Editing an antibody against a LuxR-type helix-turn-helix protein

The starting design is an antibody Fv that sits across several helices and a short connecting loop of its target, an HTH luxR-type domain-containing protein from a Cytophagales bacterium. All structures and outcomes here are model predictions, untested by experiment.

Target: MAYFRGKKEAGAALSNLSERELEIIKEIAVGGSSVDIAERLHLSAHTVRTHRRNILHKLGIKNTAELIHTAMENGWI

Starting design: VH: EVQLVESGGGLIQPGGSLRLSCAASGLTVSRYAMSWVRQAPGKGLEWVSVIRHDGITKYADSVKGRFTISRDNSKNTLYLQMNSLRAEDTAVYYCARLTANNDSWGQGTLVTVSS VL: DIQMTQSPSSLSASVGDRVTITCQASQDIDDLLNWYQQKPGKAPKLLIYDADSLQTGVPSRFSGSGSGTDFTFTISSLQPEDIATYYCQQQLSSPRTFGQGTRLEIK

Computed backbone of the complex, before any changes:
């Protein structure tokens, strides 16, 4: 039950993340700075910073380390 | 456990060249942004260069055009080729993975450029 | 490039004192700021990441706060082993610049 509920919750969280937001999470996990990510994804640095804040808020998490951990636990990376 | 071990430092004359190596274990250098950071004797830390996971490289203005960061993924090793060395390049050189809570540093290798 | 200015450049304090070091960025860097401790002859050691998050294994007397351009690093009760130079570093963009450092000594 916990595995199925956790998987269902991850699926719902994934459906709330845009394709761009998921790309940003993957880049953060490999040590990309906000400017590096902006360059790679053809976004402004402001847009990347806004996405990071929105992702943290959507997931109810505080910081980059917790974001990376959450992404690994849910198989997003 | 992550270990980063720098080598290749030494004494070199101005105008000379030197290649530093950073052998990694416990992490795959091609998966992460990998950096060089240096520290002149009695001075602060200075970021030098990064190679991103996608292979794009960036340099501090003070070394641009003279230094080249690279990696050999089959050897899991990061390199810094230093050309046209100057006295102000004298420093301990660290390789590092500069991520949030996954920060990893080597112990450094000393480069002395004697005029 | 983003300039990072630490204050003070050096300070002396007694065991048990509260120590405060500040770092100012030349532009808004959100919370993307790290604090490092460096002891003589050693590589820097990460203490605080993302402005206020304590690295695993770091004593709770160390803390950080701030966002935007103004950041503070605090040692709540100075211990003899805290003699070191402390650096802030921004993580927003390359070059990932460091502050000039703060040398901390025991009186």
């Amino acid at each position: 039950m916990a595995y199925f509920r956790g998987k269902k919750e991850a699926g719902a969280a994934l459906s709330n993340l845009s394709e761009r937001e998921l790309e940003i999470i993957k880049e953060i996990a490999v040590g990309g700075s906000s400017v590096d990510i902006a360059e790679r994804l053809h976004l402004s640095a402001h847009t990347v910073r806004t996405h990071r804040r929105n992702i943290l808020h959507k997931l109810g998490i505080k910081n980059t380390a917790e974001l990376i951990h959450t992404a690994m636990e849910n198989g997003w990376i | 456990e992550v270990q980063l071990v720098e080598s290749g430092g030494g004494l070199i004359q101005p105008g000379g060249s030197l290649r530093l190596s950073c052998a990694a274990s416990g992490l795959t250098v091609s998966r992460y942004a990998m950096s060089w950071v240096r520290q002149a004797p009695g001075k602060g830390l200075e970021w030098v260069s990064v190679i991103r996971h996608d292979g794009i490289t960036k340099y501090a203005d003070s070394v641009k055009g003279r230094f080249t960061i690279s990696r050999d993924n089959s050897k899991n090793t990061l390199y810094l080729q230093m050309n046209s060395l100057r006295a102000e390049d004298t420093a301990v050189y660290y390789c590092a993975r500069l991520t949030a809570n996954n920060d990893s540093w080597g112990q450094g290798t000393l480069v002395t450029v004697s005029s | 490039d983003i300039q990072m200015t630490q204050s003070p450049s050096s300070l002396s304090a007694s065991v048990g004192d509260r120590v405060t070091i500040t770092c100012q960025a030349s532009q808004d860097i959100d919370d993307l700021l790290n604090w490092y401790q460096q002891k003589p002859g050693k590589a820097p050691k990460l203490l605080i990441y993302d402005a206020d998050s304590l690295q695993t294994g770091v004593p709770s007397r160390f803390s950080g706060s701030g966002s935007g351009t103004d950041f503070t690093f605090t040692i709540s009760s100075l211990q003899p082993e805290d003699i070191a130079t402390y650096y802030c570093q921004q993580q927003l963009s390359s070059p990932r610049t460091f502050g000039q450092g703060t040398r901390l000594e025991i009186k």

H: and L: mark the antibody's heavy and light chains, each numbered sequentially; unprefixed residues belong to the target. The heavy chain packs against Val30 and Gly31 and forms salt bridges with Asp36, Glu39 and Arg40. Light-chain aspartates face Arg49, Arg52 and Arg53, CDR-L2 meets Asn63 and Thr64, and CDR-L3 runs along Ser33 to Val35. Each design is compared with the parent, the best design so far.

1. What happens with H:Arg52→Gln, L:Asp30→Gln and L:Tyr49→Met?

Prediction: The combination is damaging. In CDR-H2, glutamine trades salt bridges with Asp36 and Glu39 for hydrogen bonds to Asp36 and Arg40. L:Gln30 cannot pair by charge with Arg49 and Arg53, L:Asp28 also loses its Arg49 bridge, and framework L:Met49 keeps Ala65 but leaves Asn63. Lost charge pairing plausibly outweighs the small gains elsewhere.

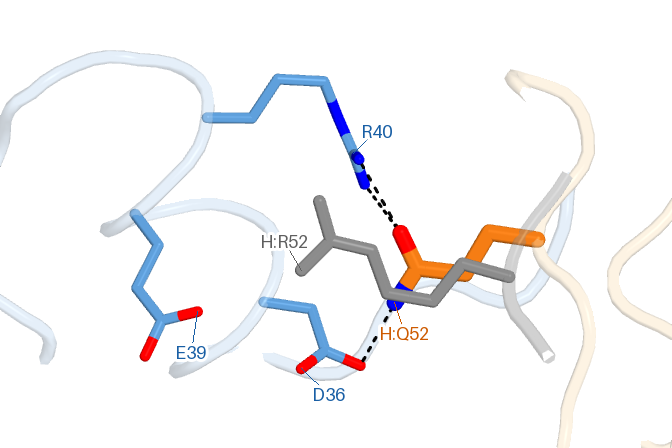
H:Arg52→Gln beside Asp36, Glu39 and Arg40, with the old side chain gray, the new one orange and target residues blue. Here and below, any dashes link polar atoms that lie close in one sampled model; the text follows the consensus of the predictions, so the two can differ.

2. How does L:Ser94→Met fare?

Prediction: It is severely damaging. This CDR-L3 serine only grazes Ser33 and Asp36, and with methionine the complex has no reliable placement. There may be too little room for a long side chain.

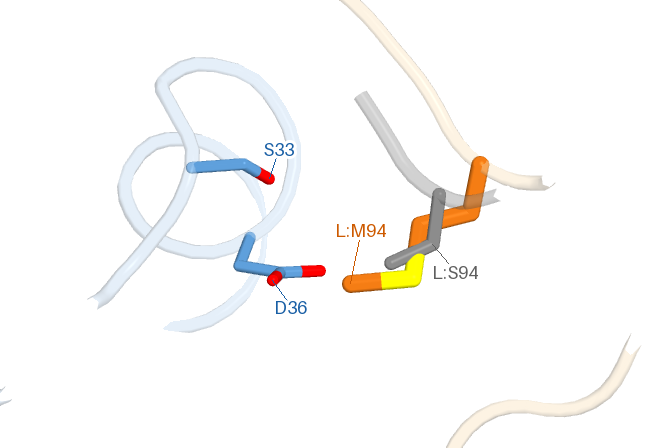
L:Ser94→Met overlaid on the parent's pose, near Ser33 and Asp36.

3. What does L:Ile29→Tyr do?

Prediction: The damage is large. The isoleucine hardly reaches Arg49, yet the variant finds no dependable pose. A bulky ring might distort CDR-L1, whose neighboring aspartates face the target's arginines.

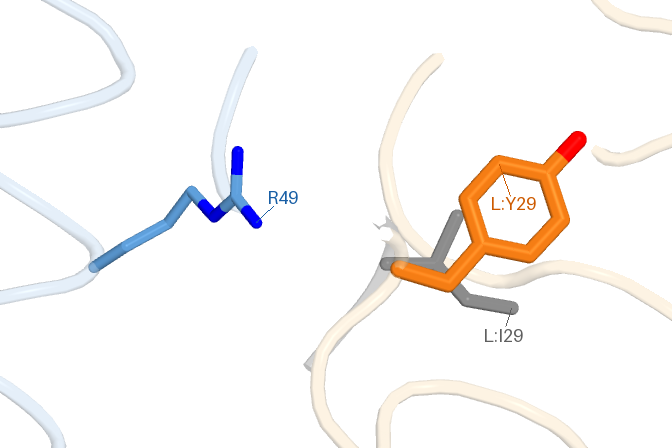
L:Ile29→Tyr overlaid on the parent's pose, near Arg49.

4. What follows from L:Tyr49→Phe with L:Leu92→Glu?

Prediction: The pair is strongly advantageous and becomes the parent. L:Phe49 rests on Asn63 and Ala65 as tyrosine did. In CDR-L3, L:Glu92 gives up a hydrogen bond to Ser33 but keeps the backbone pairing with Ser34 and Val35, adding a hydrogen bond to Ser34 and a salt bridge to Arg49. L:Asp28 and L:Asp30 lose their bridges to that arginine. Glutamate may be its better-placed partner, though neither edit is tried alone.

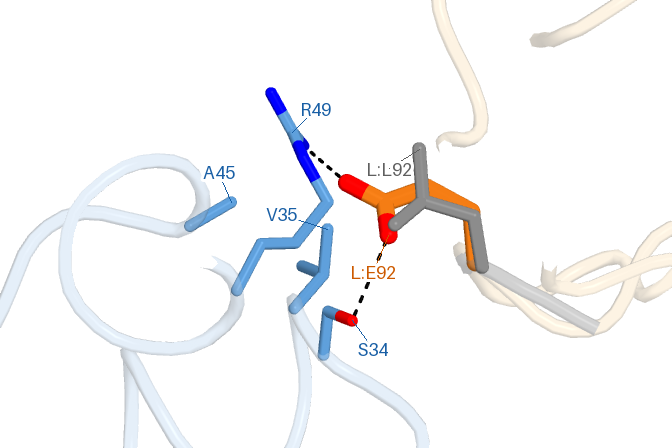
L:Leu92→Glu with Ser34, Val35, Ala45 and Arg49.

5. What is the effect of L:Asp30→Lys?

Prediction: Severe damage results. The aspartate lies against Arg49 and pairs with Arg53; the lysine variant cannot be placed with confidence. A positive charge among these arginines probably replaces attraction with repulsion.

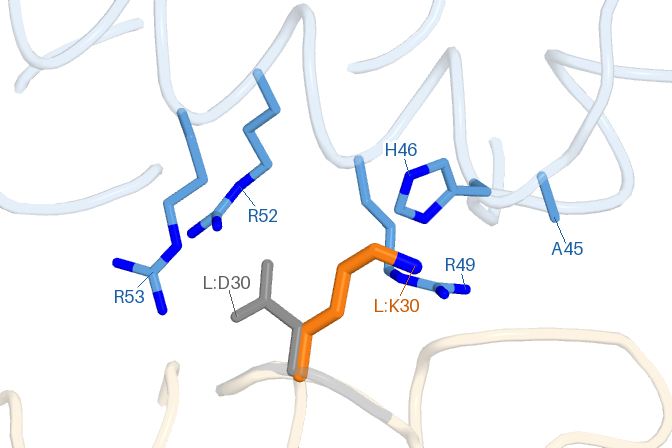
L:Asp30→Lys overlaid on the parent's pose, with Ala45, His46, Arg49, Arg52 and Arg53.

6. How do H:His53→Ile, H:Asn101→Val and L:Ser53→Tyr perform together?

Prediction: They are highly damaging. In the parent, H:His53 touches Val30 and Arg40, H:Asn101 touches Ala65, and L:Ser53 hydrogen-bonds to Asn63. Small or polar groups give way to more hydrophobic ones in separate loops, and without a reliable pose the cause stays unclear.

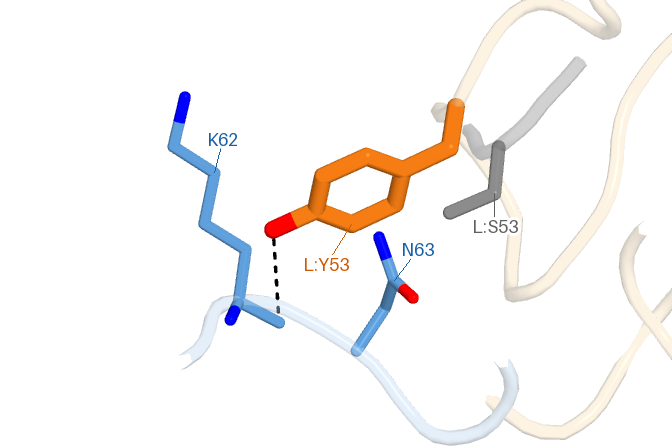
L:Ser53→Tyr beside Lys62 and Asn63.

7. What comes of H:Thr99→Val, H:Asn102→Asp and L:Asp28→Tyr?

Prediction: This set is advantageous and is carried forward. In CDR-H3, valine keeps threonine's contact with Gly31 without the hydroxyl, while position 102 stays clear of the target. L:Tyr28 lies against Arg49, which the aspartate was only brushing. Better nonpolar packing could explain the gain, but no edit is isolated.

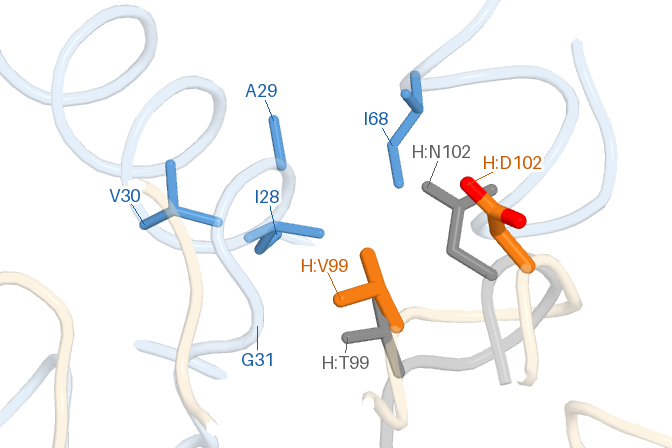
H:Thr99→Val and H:Asn102→Asp, with Ile28, Ala29, Val30, Gly31 and Ile68.

8. Where do H:Lys58→Val, L:Asp30→Leu and L:Ser53→Tyr lead?

Prediction: Together they do heavy damage. H:Val58 loses the salt bridge to Glu39, and L:Leu30 the one to Arg53. L:Tyr53 leans on Lys62 and Asn63 but lacks serine's hydrogen bond, and L:Asp31 and L:Asp50 both release Arg52. Nonpolar contact seems a poor substitute for so much polar pairing.

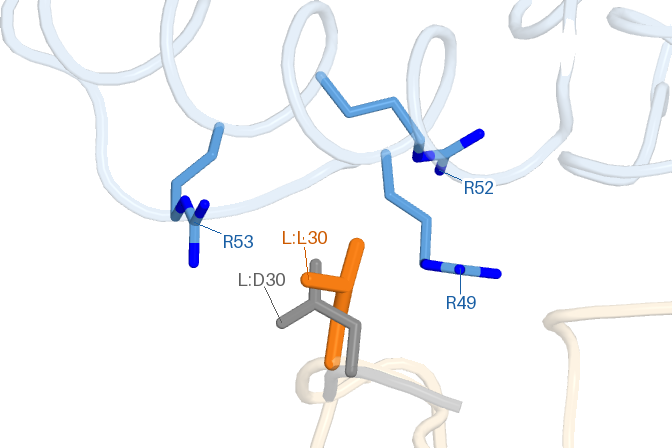
L:Asp30→Leu with Arg49, Arg52 and Arg53.

9. What does L:Asp31→Tyr bring?

Prediction: The edit is damaging. This CDR-L1 position exchanges its salt bridge with Arg52 for packing on Arg53 and Leu56, and L:Asp50 loses its Arg52 bridge too. The ring may unsettle the arrangement around Arg52 without adding enough in return.

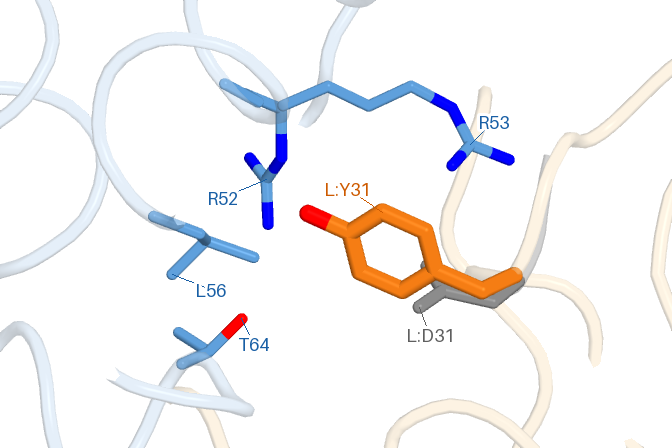
L:Asp31→Tyr with Arg52, Arg53, Leu56 and Thr64.

10. How does the design respond to H:Tyr32→Asp?

Prediction: A damaging change. The CDR-H1 tyrosine covers Val30, whereas aspartate scarcely reaches Ala29 or Val30. A short, charged group is probably ill suited to this hydrophobic spot.

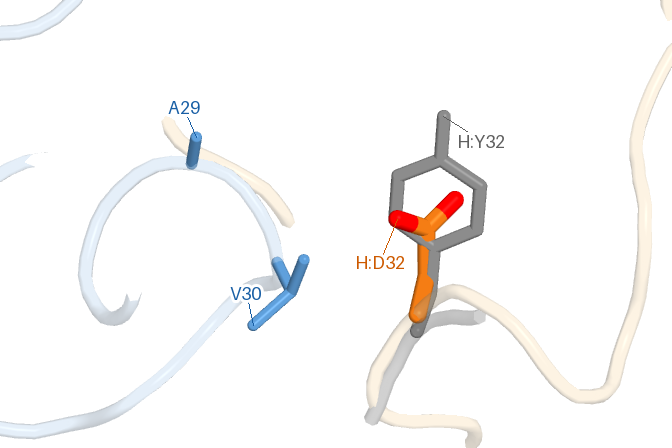
H:Tyr32→Asp beside Ala29 and Val30.

11. What results from H:Val99→Tyr with L:Ser94→Tyr?

Prediction: The pair proves severely damaging. Valine sits against Gly31 and serine skims Ser33 and Asp36; with rings at both sites, no trustworthy pose emerges. Crowding is plausible, though this design cannot show where.

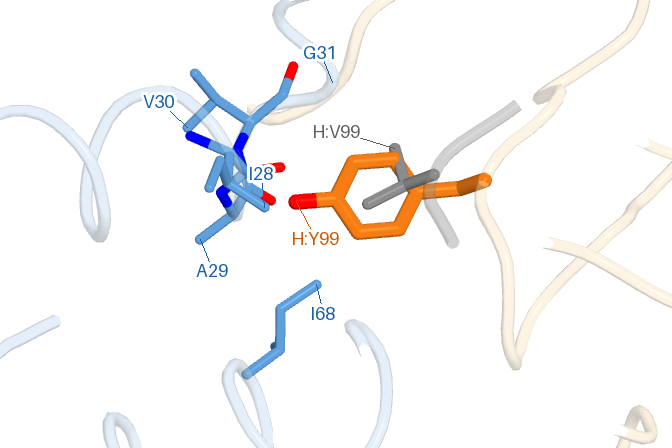
H:Val99→Tyr overlaid on the parent's pose, with Ile28, Ala29, Val30, Gly31 and Ile68.

12. What difference does L:Asp50→Ser make?

Prediction: It is very damaging. The CDR-L2 aspartate pairs with Arg52, packs against Asn63 and hydrogen-bonds to Thr64, including its backbone. Shorter, neutral serine only grazes Asn63 and Thr64, and L:Ser53 loses its packing on Asn63. The carboxylate appears to anchor this whole patch.

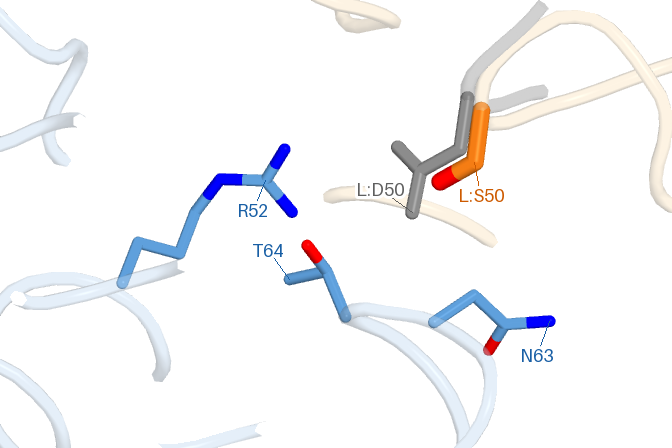
L:Asp50→Ser with Arg52, Asn63 and Thr64.

13. What about L:Ser94→Tyr alone?

Prediction: By itself it is severely damaging. Tyrosine gains packing on Ser33 and Asp36 and a hydrogen bond to the Gly31 backbone. However, H:Arg52 switches from Glu39 to Glu27 and approaches the like-charged Arg40, H:Val99 leaves Gly31, and L:Asp50 releases Arg52. As with methionine, bulk here seems to disrupt the wider interface. This edit could account for design 11 without any harm from H:Val99→Tyr.

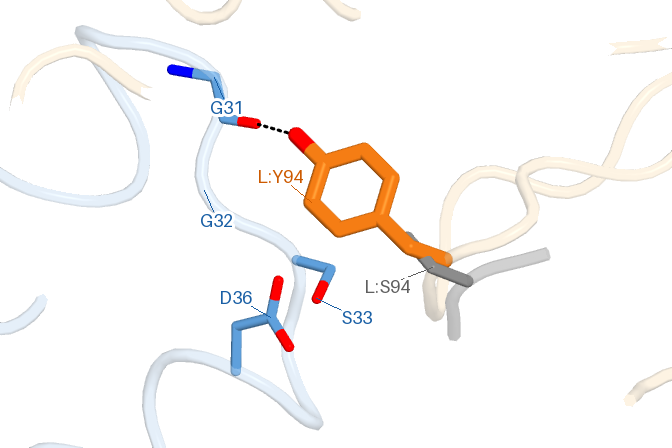
L:Ser94→Tyr with Gly31, Gly32, Ser33 and Asp36.

14. What is the outcome of H:Leu98→Phe?

Prediction: The edit is advantageous, giving a new parent. Either side chain makes only glancing contact with Gly31, but nearby H:Ala100 now also packs against Ala65. Direct contacts explain little; the ring may help shape CDR-H3.

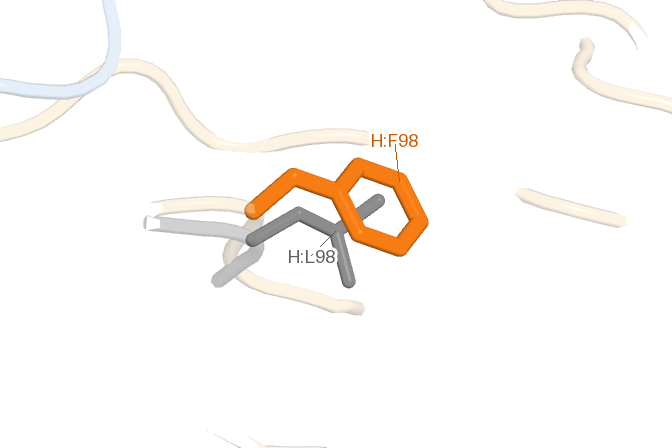
Close-up of H:Leu98→Phe, with no target residue near enough to be drawn.

15. How do H:Asn101→Asp and L:Arg96→Ile work out?

Prediction: The damage is severe. H:Asp101 still touches Ala65, but L:Ile96 loses arginine's hydrogen bond to the Gly31 backbone and its packing on Ser33. H:Ala33 and H:Val99 also lose packing on Gly31, as L:Leu32 does on Arg52. Removing the long hydrogen-bond donor is the likelier cause, although the edits are not separated.

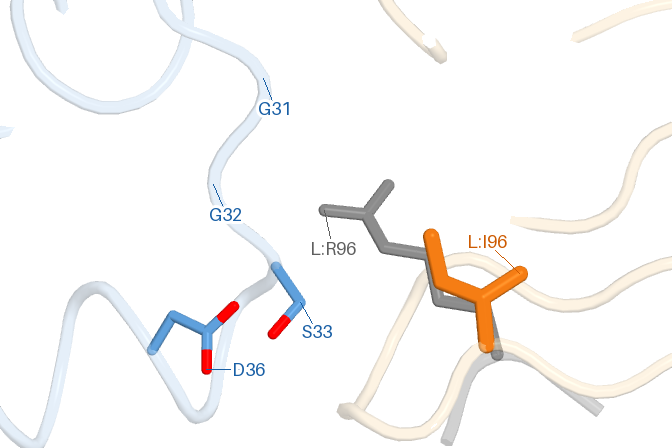
L:Arg96→Ile with Gly31, Gly32, Ser33 and Asp36.

16. What happens with L:Tyr28→Asp, L:Asp31→Asn and L:Leu32→Phe?

Prediction: These edits are tolerated, about level with the parent, which is retained. Position 28 largely withdraws from Arg49, and Arg52 loses its bridges to positions 31 and 50. Meanwhile L:Phe32 packs against both arginines, where leucine met only Arg52, and L:Glu92 gains a backbone hydrogen bond to Ser33. These gains may offset the losses, so the Arg52 bridges do not look indispensable.

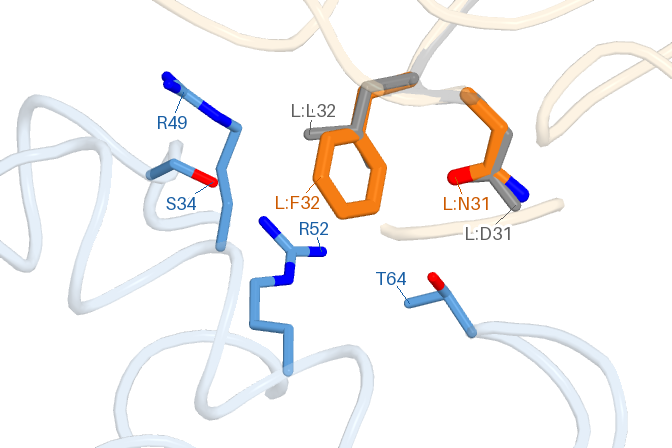
L:Leu32→Phe and L:Asp31→Asn with Ser34, Arg49, Arg52 and Thr64.

Design 14 is the best overall, with a confidently modelled interface and a large predicted advantage over the start. It carries H:Leu98→Phe, H:Thr99→Val, H:Asn102→Asp, L:Asp28→Tyr, L:Tyr49→Phe and L:Leu92→Glu.

Final design: VH: EVQLVESGGGLIQPGGSLRLSCAASGLTVSRYAMSWVRQAPGKGLEWVSVIRHDGITKYADSVKGRFTISRDNSKNTLYLQMNSLRAEDTAVYYCARFVANDDSWGQGTLVTVSS VL: DIQMTQSPSSLSASVGDRVTITCQASQYIDDLLNWYQQKPGKAPKLLIFDADSLQTGVPSRFSGSGSGTDFTFTISSLQPEDIATYYCQQQESSPRTFGQGTRLEIK

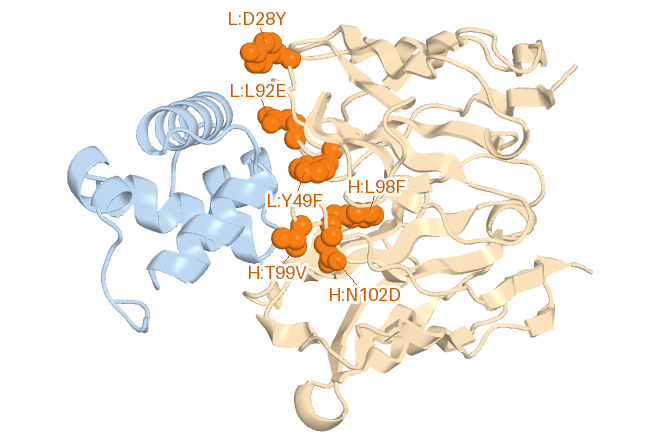
The final complex, target pale blue and antibody pale orange, with side chains that differ from the start as orange spheres.

Against this target, the predictions favor acidic side chains facing the arginine patch: L:Asp30 at Arg53, L:Asp50 between Arg52 and Thr64, and probably L:Glu92 at Arg49, where its backbone also pairs with Ser34 and Val35. L:Asp31 suits Arg52 better than tyrosine does, though asparagine is tolerated alongside other edits. The acidic Asp36 and Glu39 appear to want the basic H:Arg52 and H:Lys58, and the Gly31 backbone a long donor such as L:Arg96, all judged from combined edits.

Aromatic residues are favored at H:Tyr32 over Val30 and at H:Phe98 within CDR-H3, with H:Val99, L:Tyr28 and L:Phe49 supplying further packing. The predictions argue for keeping L:Ser94 small and L:Ile29 in place, and against a positive charge at L:Asp30, a shorter neutral group at L:Asp50, or extra bulk that gains local contacts while displacing the surrounding ones.